User: The target is a C-type lysozyme inhibitor domain-containing protein from an unclassified Thioclava. Its site mixes hydrophobic strand residues with acidic loops, so a binder must cover nonpolar surface without leaving carboxylates cut off from water and unpaired. How does this antibody Fv handle that?

Target sequence: MLTATYHCERGAEVHAAYLNDTDPQRAVVFLQGRLVVMSHIRSADGAKYAEDGEGEAGYVWWTRGAQAMLDWIAEDGEVQPLLRACRQE

Starting Fv: VH: QVQLVQSGAEVKKPGASVKVSCKASGYFFGGNVMHWVRQAPGQGLEYMGWIKRTSGETNYAQKFQGRVTMTRDTSISTVYMEVRRLRSDDTAVYYCATNLSGDSVWGQGTLVTVSS VL: DIVMTQSPSSLSASVGDRVTITCRASQNVGNRLHWYQHEPGKAPKLLIYAASSLQGGVTSRFSGSGSGTDFTLTISTLQPEDFATYYCLQGYSDPRTFGGGTKVDIK

Modelled complex:
């Protein structure tokens, strides 16, 4: 299990734990006082993790090196950017 | 990796119907809504409507209401788009697409030619 | 339906120019505005989503700005591969609607 802390815009801080021994690989991200469990999904660039949900809405966490971003995917498939400038300590 | 593969080009006469298929392969998140877009020669992109693959629910742009029917077969991961009562101005390349916002995936396009 | 009005409908420019394309929505669409590049014979390519987010794999020469009703796509330093037609698309309400397009040609 690998852990990372990211500092983002507006003073936001994100704590993540990466579970590389599972299939699919997972990320557990602490957001707004709760743990969000996400599964690795295919990405053209970097590593991408998506929250599984029955309504197909959920968080997406993307990482590339020390950079990361957080999106919310609405039920209609529209992407809402939430955090764009996260950097690992 | 997600791919959308469409059926081949079609030549039709005015008054006929055409049914274009779009098969999704690979695992993907958020690909439940399948959109259809067309482009006639010398024209811009024109949105036609969508279908939800899981429920079969549809929404059509007003111009196409009554002439277009979208269906799906979940057992083979395929959606269909049918245009009835074809006219020469229905000549276009027809695209299926998912995720029009972020991680967008498009089919290769299907040319439908309507000529006498 | 939400009408998307693009400006200009066409323009001529040289390699190295800064190009600005605008899109105006007939009602507030929040940030649910996307920019596509389209070349004949190819599927449309997403450049910018949610008004200002750069799609992965797209060169940072492209940027988007605006919210609500007024949006701008900017190409900072035009390259030979950027001569194409550009479309805005609103994702706020059904049906989705494209702008009329902006063709960018070699001067």
């Amino acid at each position: 299990m690998l852990t990372a802390t990211y500092h983002c815009e507006r003073g936001a801080e994100v704590h993540a734990a990466y579970l590389n021994d599972t299939d699919p690989q997972r990320a557990v991200v602490f957001l707004q006082g709760r743990l969000v469990v996400m599964s690795h999904i295919r990405s053209a660039d970097g590593a991408k993790y998506a929250e599984d949900g029955e309504g197909e809405a959920g968080y997406v966490w993307w990482t590339r090196g020390a950079q990361a971003m957080l999106d919310w995917i609405a039920e209609d498939g529209e992407v809402q950017p939430l955090l764009r400038a996260c950097r690992q300590e | 990796q997600v791919q959308l593969v469409q059926s081949g080009a079609e030549v039709k006469k005015p008054g006929a119907s055409v049914k274009v298929s779009c098969k999704a392969s690979g695992y993907f998140f958020g690909g439940n809504v399948m959109h259809w877009v067309r482009q006639a020669p010398g024209q811009g992109l024109e949105y036609m409507g969508w279908i939800k693959r899981t429920s079969g629910e549809t929404n059509y742009a007003q111009k196409f209401q009554g002439r277009v029917t979208m269906t799906r077969d979940t057992s083979i991961s395929t959606v269909y788009m049918e245009v009835r009562r074809l006219r020469s101005d229905d000549t276009a390349v027809y695209y299926c697409a998912t995720n029009l916002s972020g991680d967008s995936v498009w089919g290769q396009g299907t040319l439908v030619t309507v000529s006498s | 339906d939400i009408v998307m009005t693009q400006s200009p409908s066409s323009l001529s420019a040289s390699v190295g120019d800064r190009v600005t394309i605008t899109c105006r929505a007939s009602q507030n669409v929040g940030n649910r505005l996307h920019w596509y590049q389209h070349e004949p014979g190819k599927a449309p390519k997403l450049l910018i989503y949610a008004a200002s987010s750069l799609q992965g794999g797209v060169t940072s020469r492209f940027s988007g700005s605006g919210s609500g009703t007024d949006f701008t796509l900017t190409i900072s330093t035009l390259q030979p591969e950027d001569f194409a037609t550009y479309y805005c698309l609103q994702g706020y309400s059904d049906p989705r609607t494209f702008g009329g397009g902006t063709k960018v040609d070699i001067k």

Model: Every structure and outcome here reflects a prediction model's view of the interface, not a lab measurement. HC and LC mark the binder's heavy and light chains, each numbered sequentially.

At the start, HC Phe29 rests against target Ala50, Val60 and Ile73, and HC Asp103 pairs with target Lys48. LC Arg32, His34 and Arg96 gather around target Asp76 and Glu78, while LC Tyr49 and Ala50 cover target Val79 and Pro81.

User: After HC G30F with LC Y49E, does the Fv bind more or less avidly?

Model: Less avidly, the prediction suggests. HC Gly30 has no stable contact, whereas Phe30 reaches target Ala50, Val60 and Ile73, taking the latter two from HC Phe29. LC Glu49 still touches target Val79, but loses the tyrosine's hydrogen bond to target Arg84 and sits near target Asp71. Repulsion between those acids may contribute, though neither swap is tested alone.

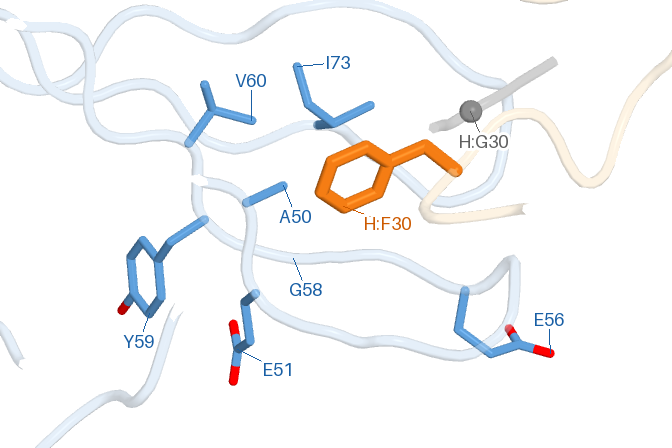
HC G30F, with the old residue gray and the new orange, among blue target residues including Ala50, Val60 and Ile73. Throughout, dashed lines are the polar contacts of just the one model drawn; the text goes by what most predictions agree on, which may be fewer bonds.

User: Does the HC F29E variant bind more tightly than the running best does?

Model: No, it is predicted to bind less tightly. The ring's contacts with target Ala50, Val60 and Ile73 disappear, and the glutamate lies against target Ile41 instead. A carboxylate probably suits that nonpolar patch poorly.

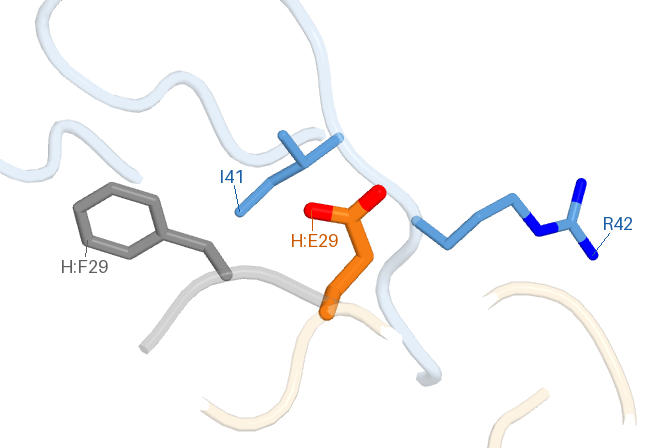
HC F29E near target Ile41 and Arg42, with the old binder overlaid on the new pose.

User: Is the variant with HC N32Q and HC T54H worse at binding than the running best?

Model: No, they're comparable as modelled. Neither original residue has a lasting contact. HC Gln32 now leans on target Glu56 and HC His54 grazes it, apparently adding little.

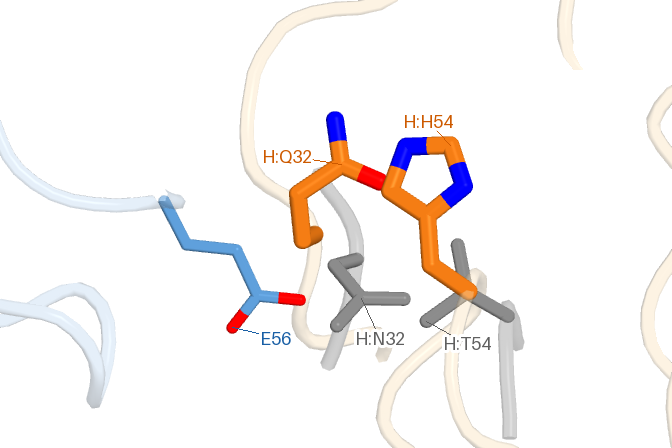
HC N32Q and HC T54H with target Glu56.

User: After HC N32H, is binding more or less avid?

Model: Apparently neither; computed binding looks unchanged. Unlike the asparagine, the histidine settles against target Glu56, while HC Ser101 loses contact with target Glu78. These changes may cancel, or both may be minor.

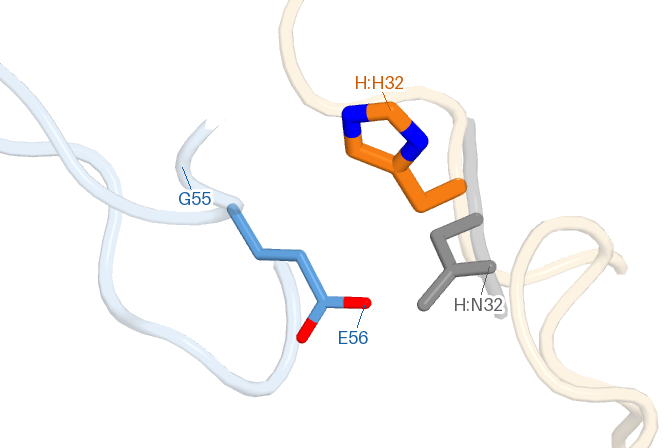
HC N32H beside target Gly55 and Glu56.

User: Does the HC T54V variant hold the target more tightly?

Model: No, about as tightly, by prediction. The swap replaces a hydroxyl with a methyl, and neither residue consistently reaches the target, which probably explains the indifference.

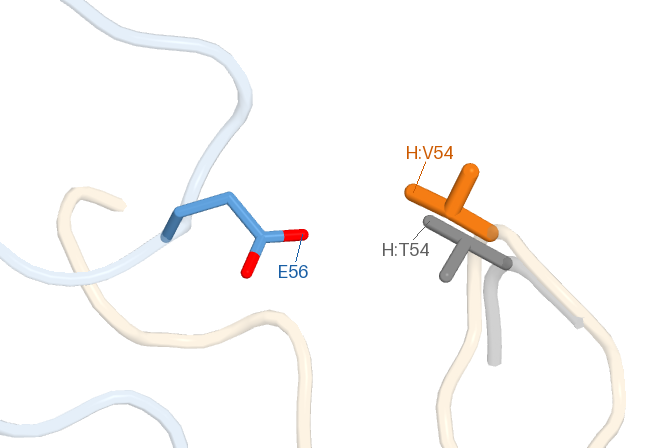
HC T54V shown with target Glu56.

User: Is the variant with LC S53G and LC G91T worse at binding?

Model: Yes, it is predicted to be far worse. Originally LC Ser53 brushes target Pro81 and Arg84, and LC Gly91 brushes target Glu78. The variant has no reliable pose, so its contacts cannot explain the loss. A branched threonine might crowd the groups around target Glu78, or the new glycine might loosen its loop, but the effects cannot be separated.

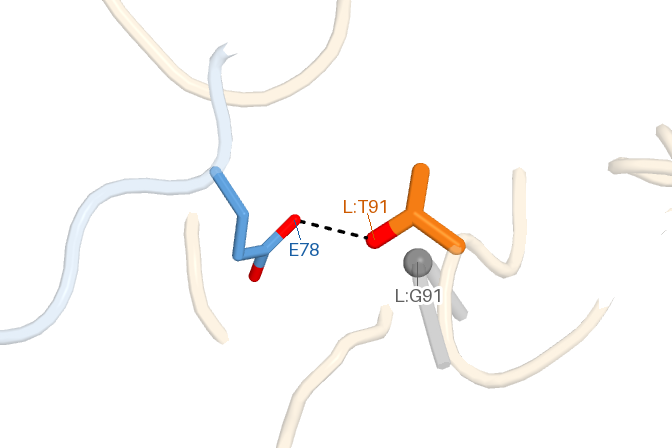
LC G91T shown with target Glu78.

User: After LC H34G with LC R96L, does the Fv bind more or less avidly?

Model: Far less avidly, in the model's view. In the running best, LC His34 hydrogen-bonds to target Glu78, and LC Arg96 forms salt bridges with target Asp76 and Glu78. Glycine and leucine offer no such side-chain chemistry, and the variant cannot be placed with confidence. Losing partners for those acids is a plausible cause, with each swap's share unknown.

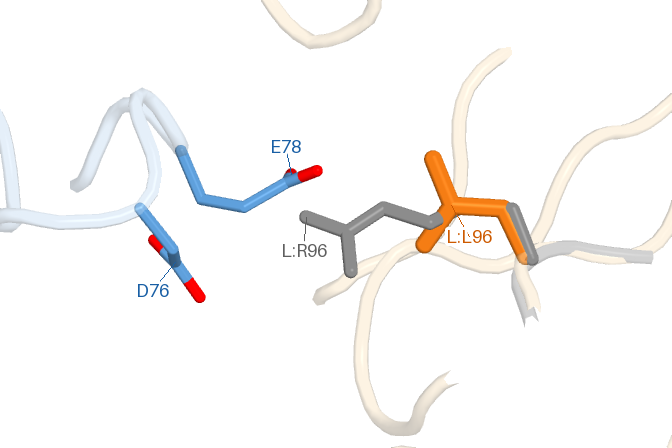
LC R96L near target Asp76 and Glu78, with the variant overlaid on the earlier pose.

User: Does the LC S53N variant bind more tightly than the running best?

Model: No, expected binding is about as tight. Where serine only skims target Pro81 and Arg84, asparagine lies against the proline and hydrogen-bonds to the arginine. That bond may merely replace one with water.

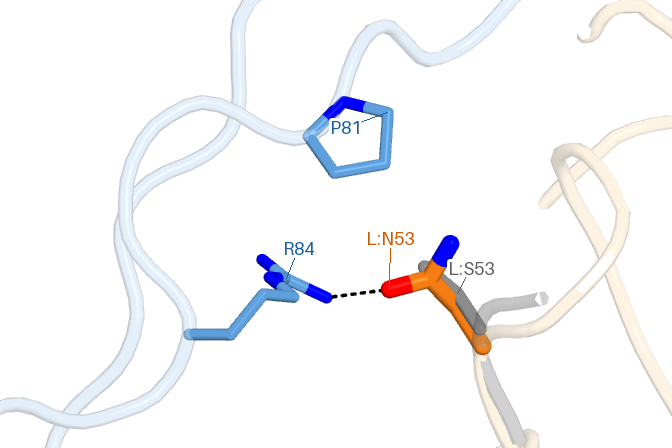
LC S53N beside target Pro81 and Arg84.

User: Is the variant with HC N32Y and HC S101A worse at binding?

Model: Yes, worse, as computed. HC Ser101 touches target Glu78 and hydrogen-bonds to the backbone of target Val79, whereas alanine just rests against that valine. Previously unengaged HC position 32 now meets target Glu56, as does HC Thr54 through a hydrogen bond. Since other swaps at HC 32 look neutral, the missing serine hydroxyl is the likelier cause, although tyrosine's bulk could also matter.

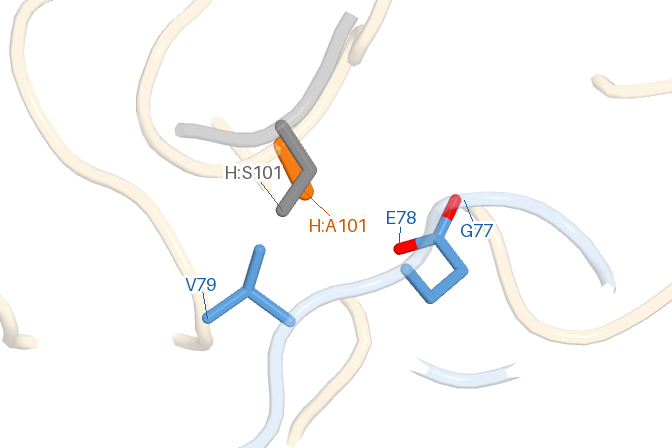
HC S101A beside target Gly77, Glu78 and Val79.

User: After LC A50L, is binding more or less avid?

Model: Much less avid, according to the prediction. The alanine's methyl sits against target Pro81, and with leucine no dependable pose emerges. This suggests a snug spot where a larger side chain cannot fit, even a hydrophobic one.

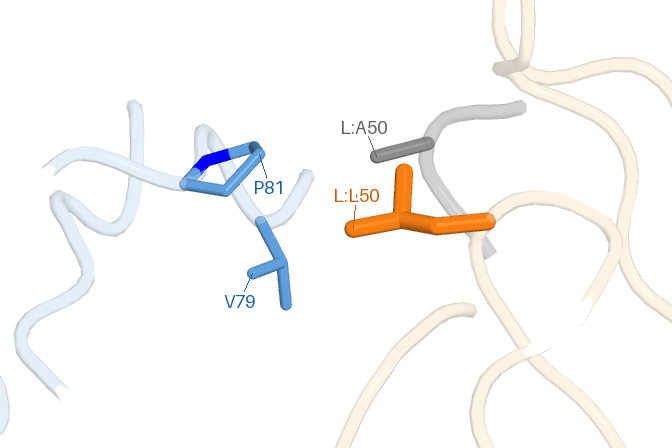
LC A50L shown with target Val79 and Pro81.

User: Does the variant with LC R32A and LC Y49S bind more tightly?

Model: No, it is modelled as binding far less tightly. LC Arg32 forms a salt bridge with target Asp76 and lies along target Glu78, while alanine only grazes the latter. LC Ser49 keeps neither the tyrosine's contact with target Val79 nor its bond to target Arg84. Either loss could be responsible, and a new salt bridge from HC Lys52 to target Glu75 apparently cannot compensate.

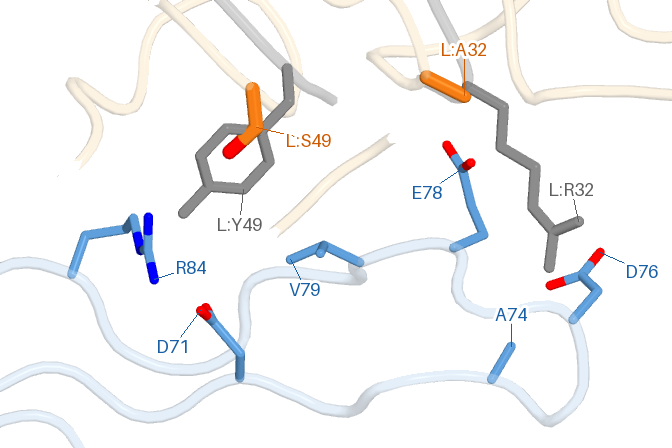
LC Y49S and LC R32A among target residues including Asp76, Glu78, Val79 and Arg84.

User: Is the HC Y27E variant worse at binding than the running best?

Model: No, their predicted binding is comparable. The tyrosine touches target Ile41 and the glutamate finds no stable partner, so that contact seems dispensable. The starting design remains the running best.

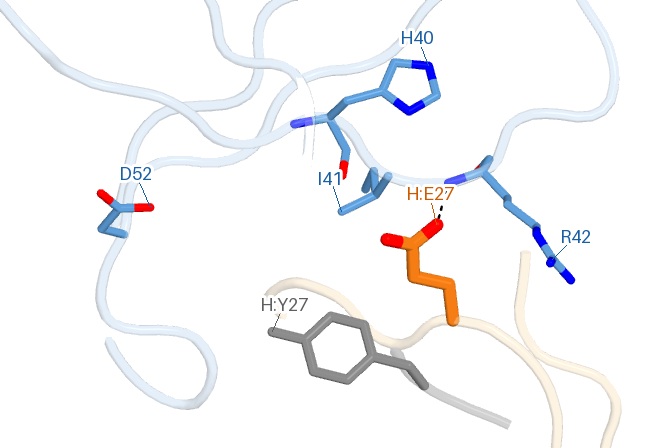
HC Y27E shown with target His40, Ile41, Arg42 and Asp52.

User: After HC G31R, does the Fv bind more or less avidly?

Model: More avidly, the model suggests, and this variant becomes the running best. Neither glycine nor arginine holds a steady contact here, so direct contacts don't explain the gain. Elsewhere, target Glu56 gains a hydrogen bond from HC Asn32 and a salt bridge from HC Lys52, while HC Phe29 leaves target Val60 and Ile73. The arginine may reshape the loop or attract the acidic surface from a distance.

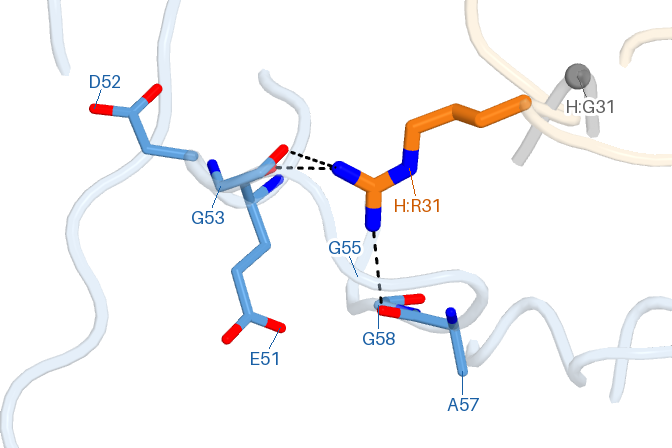
HC G31R with target residues including Glu51, Asp52 and Gly55, the old binder overlaid on the new pose.

User: Does adding HC G30R and HC N99R give tighter binding than that running best?

Model: Yes, predicted binding is tighter, and both swaps carry forward. HC Gly30 only brushes target Ile73, whereas Arg30 lies against it and hydrogen-bonds to the backbone of target Glu51, Asp52, Gly55 and Ala57. A guanidinium group is well suited to donating to a cluster of carbonyls.

HC Arg99 turns the asparagine's glancing contacts with target Ile73 and Val79 into firmer ones, perhaps through its long aliphatic stem. The HC Lys52 salt bridge to target Glu56 is lost. Neither arginine can take the credit alone.

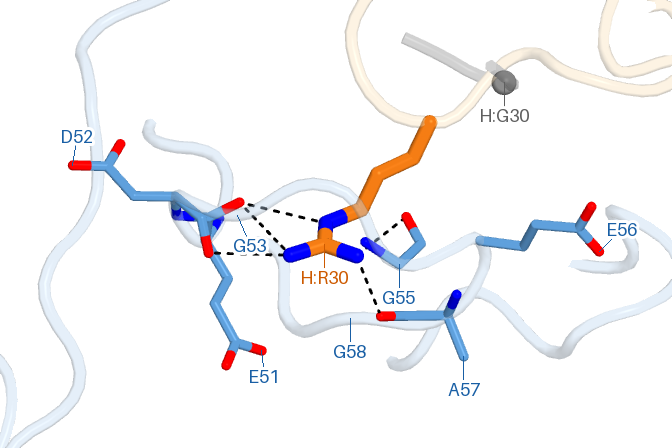
HC G30R with target residues including Glu51, Asp52, Gly55 and Ala57, the old binder overlaid on the new pose.

User: Is the HC V33H variant worse at binding than the running best?

Model: No, it's predicted to be better, and the swap is kept. Valine has no persistent contact. Histidine lies against target Glu56 and Asp76, and hydrogen-bonds to Glu56 through both its backbone and its side chain. A polar ring probably suits this acidic neighbourhood better than a short hydrocarbon does.

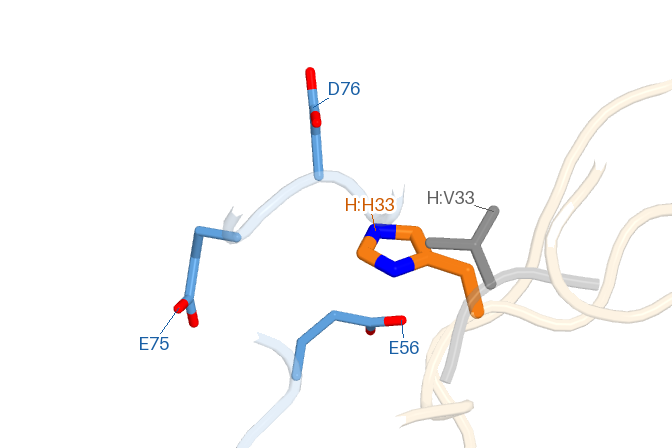
HC V33H beside target Glu56, Glu75 and Asp76.

User: Which design comes out best overall?

Model: The one carrying HC G30R, G31R, V33H and N99R, with LC unchanged. Its interface is confidently modelled, and it is predicted to bind far better than the start.

Final Fv: VH: QVQLVQSGAEVKKPGASVKVSCKASGYFFRRNHMHWVRQAPGQGLEYMGWIKRTSGETNYAQKFQGRVTMTRDTSISTVYMEVRRLRSDDTAVYYCATRLSGDSVWGQGTLVTVSS VL: DIVMTQSPSSLSASVGDRVTITCRASQNVGNRLHWYQHEPGKAPKLLIYAASSLQGGVTSRFSGSGSGTDFTLTISTLQPEDFATYYCLQGYSDPRTFGGGTKVDIK

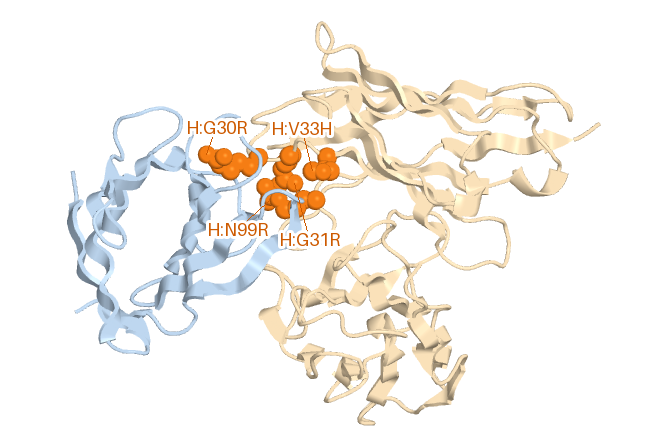
The whole final complex, with the target pale blue, the binder pale orange and side chains that differ from the start as orange spheres.

User: What does this target want from a binder?

Model: The predictions favor positive charge and hydrogen-bond donors facing its acids and exposed backbone. LC Arg32, His34 and Arg96 serve target Asp76 and Glu78. HC Arg30 bonds to the backbone between target Glu51 and Ala57, HC His33 engages target Glu56, and HC Arg31 seems to help indirectly. HC Ser101 offers a hydroxyl to the backbone around target Val79, and HC Asp103, though never varied, keeps its pairing with target Lys48.

Over the strands, they favor well-fitted nonpolar surface: HC Phe29 on target Ala50, HC Arg99 along target Ile73 and Val79, and a small LC Ala50 on target Pro81. LC Tyr49 covers target Val79 and, in the final design, hydrogen-bonds to target Asp71.

Single swaps argue against an acid at HC 29 and bulk at LC 50. Paired swaps caution, less specifically, against stripping the LC donors, replacing LC Tyr49 or HC Ser101, or enlarging LC Gly91. The swaps tried at HC 27, 32 and 54 and LC 53 bring no predicted gain, even where they add a contact.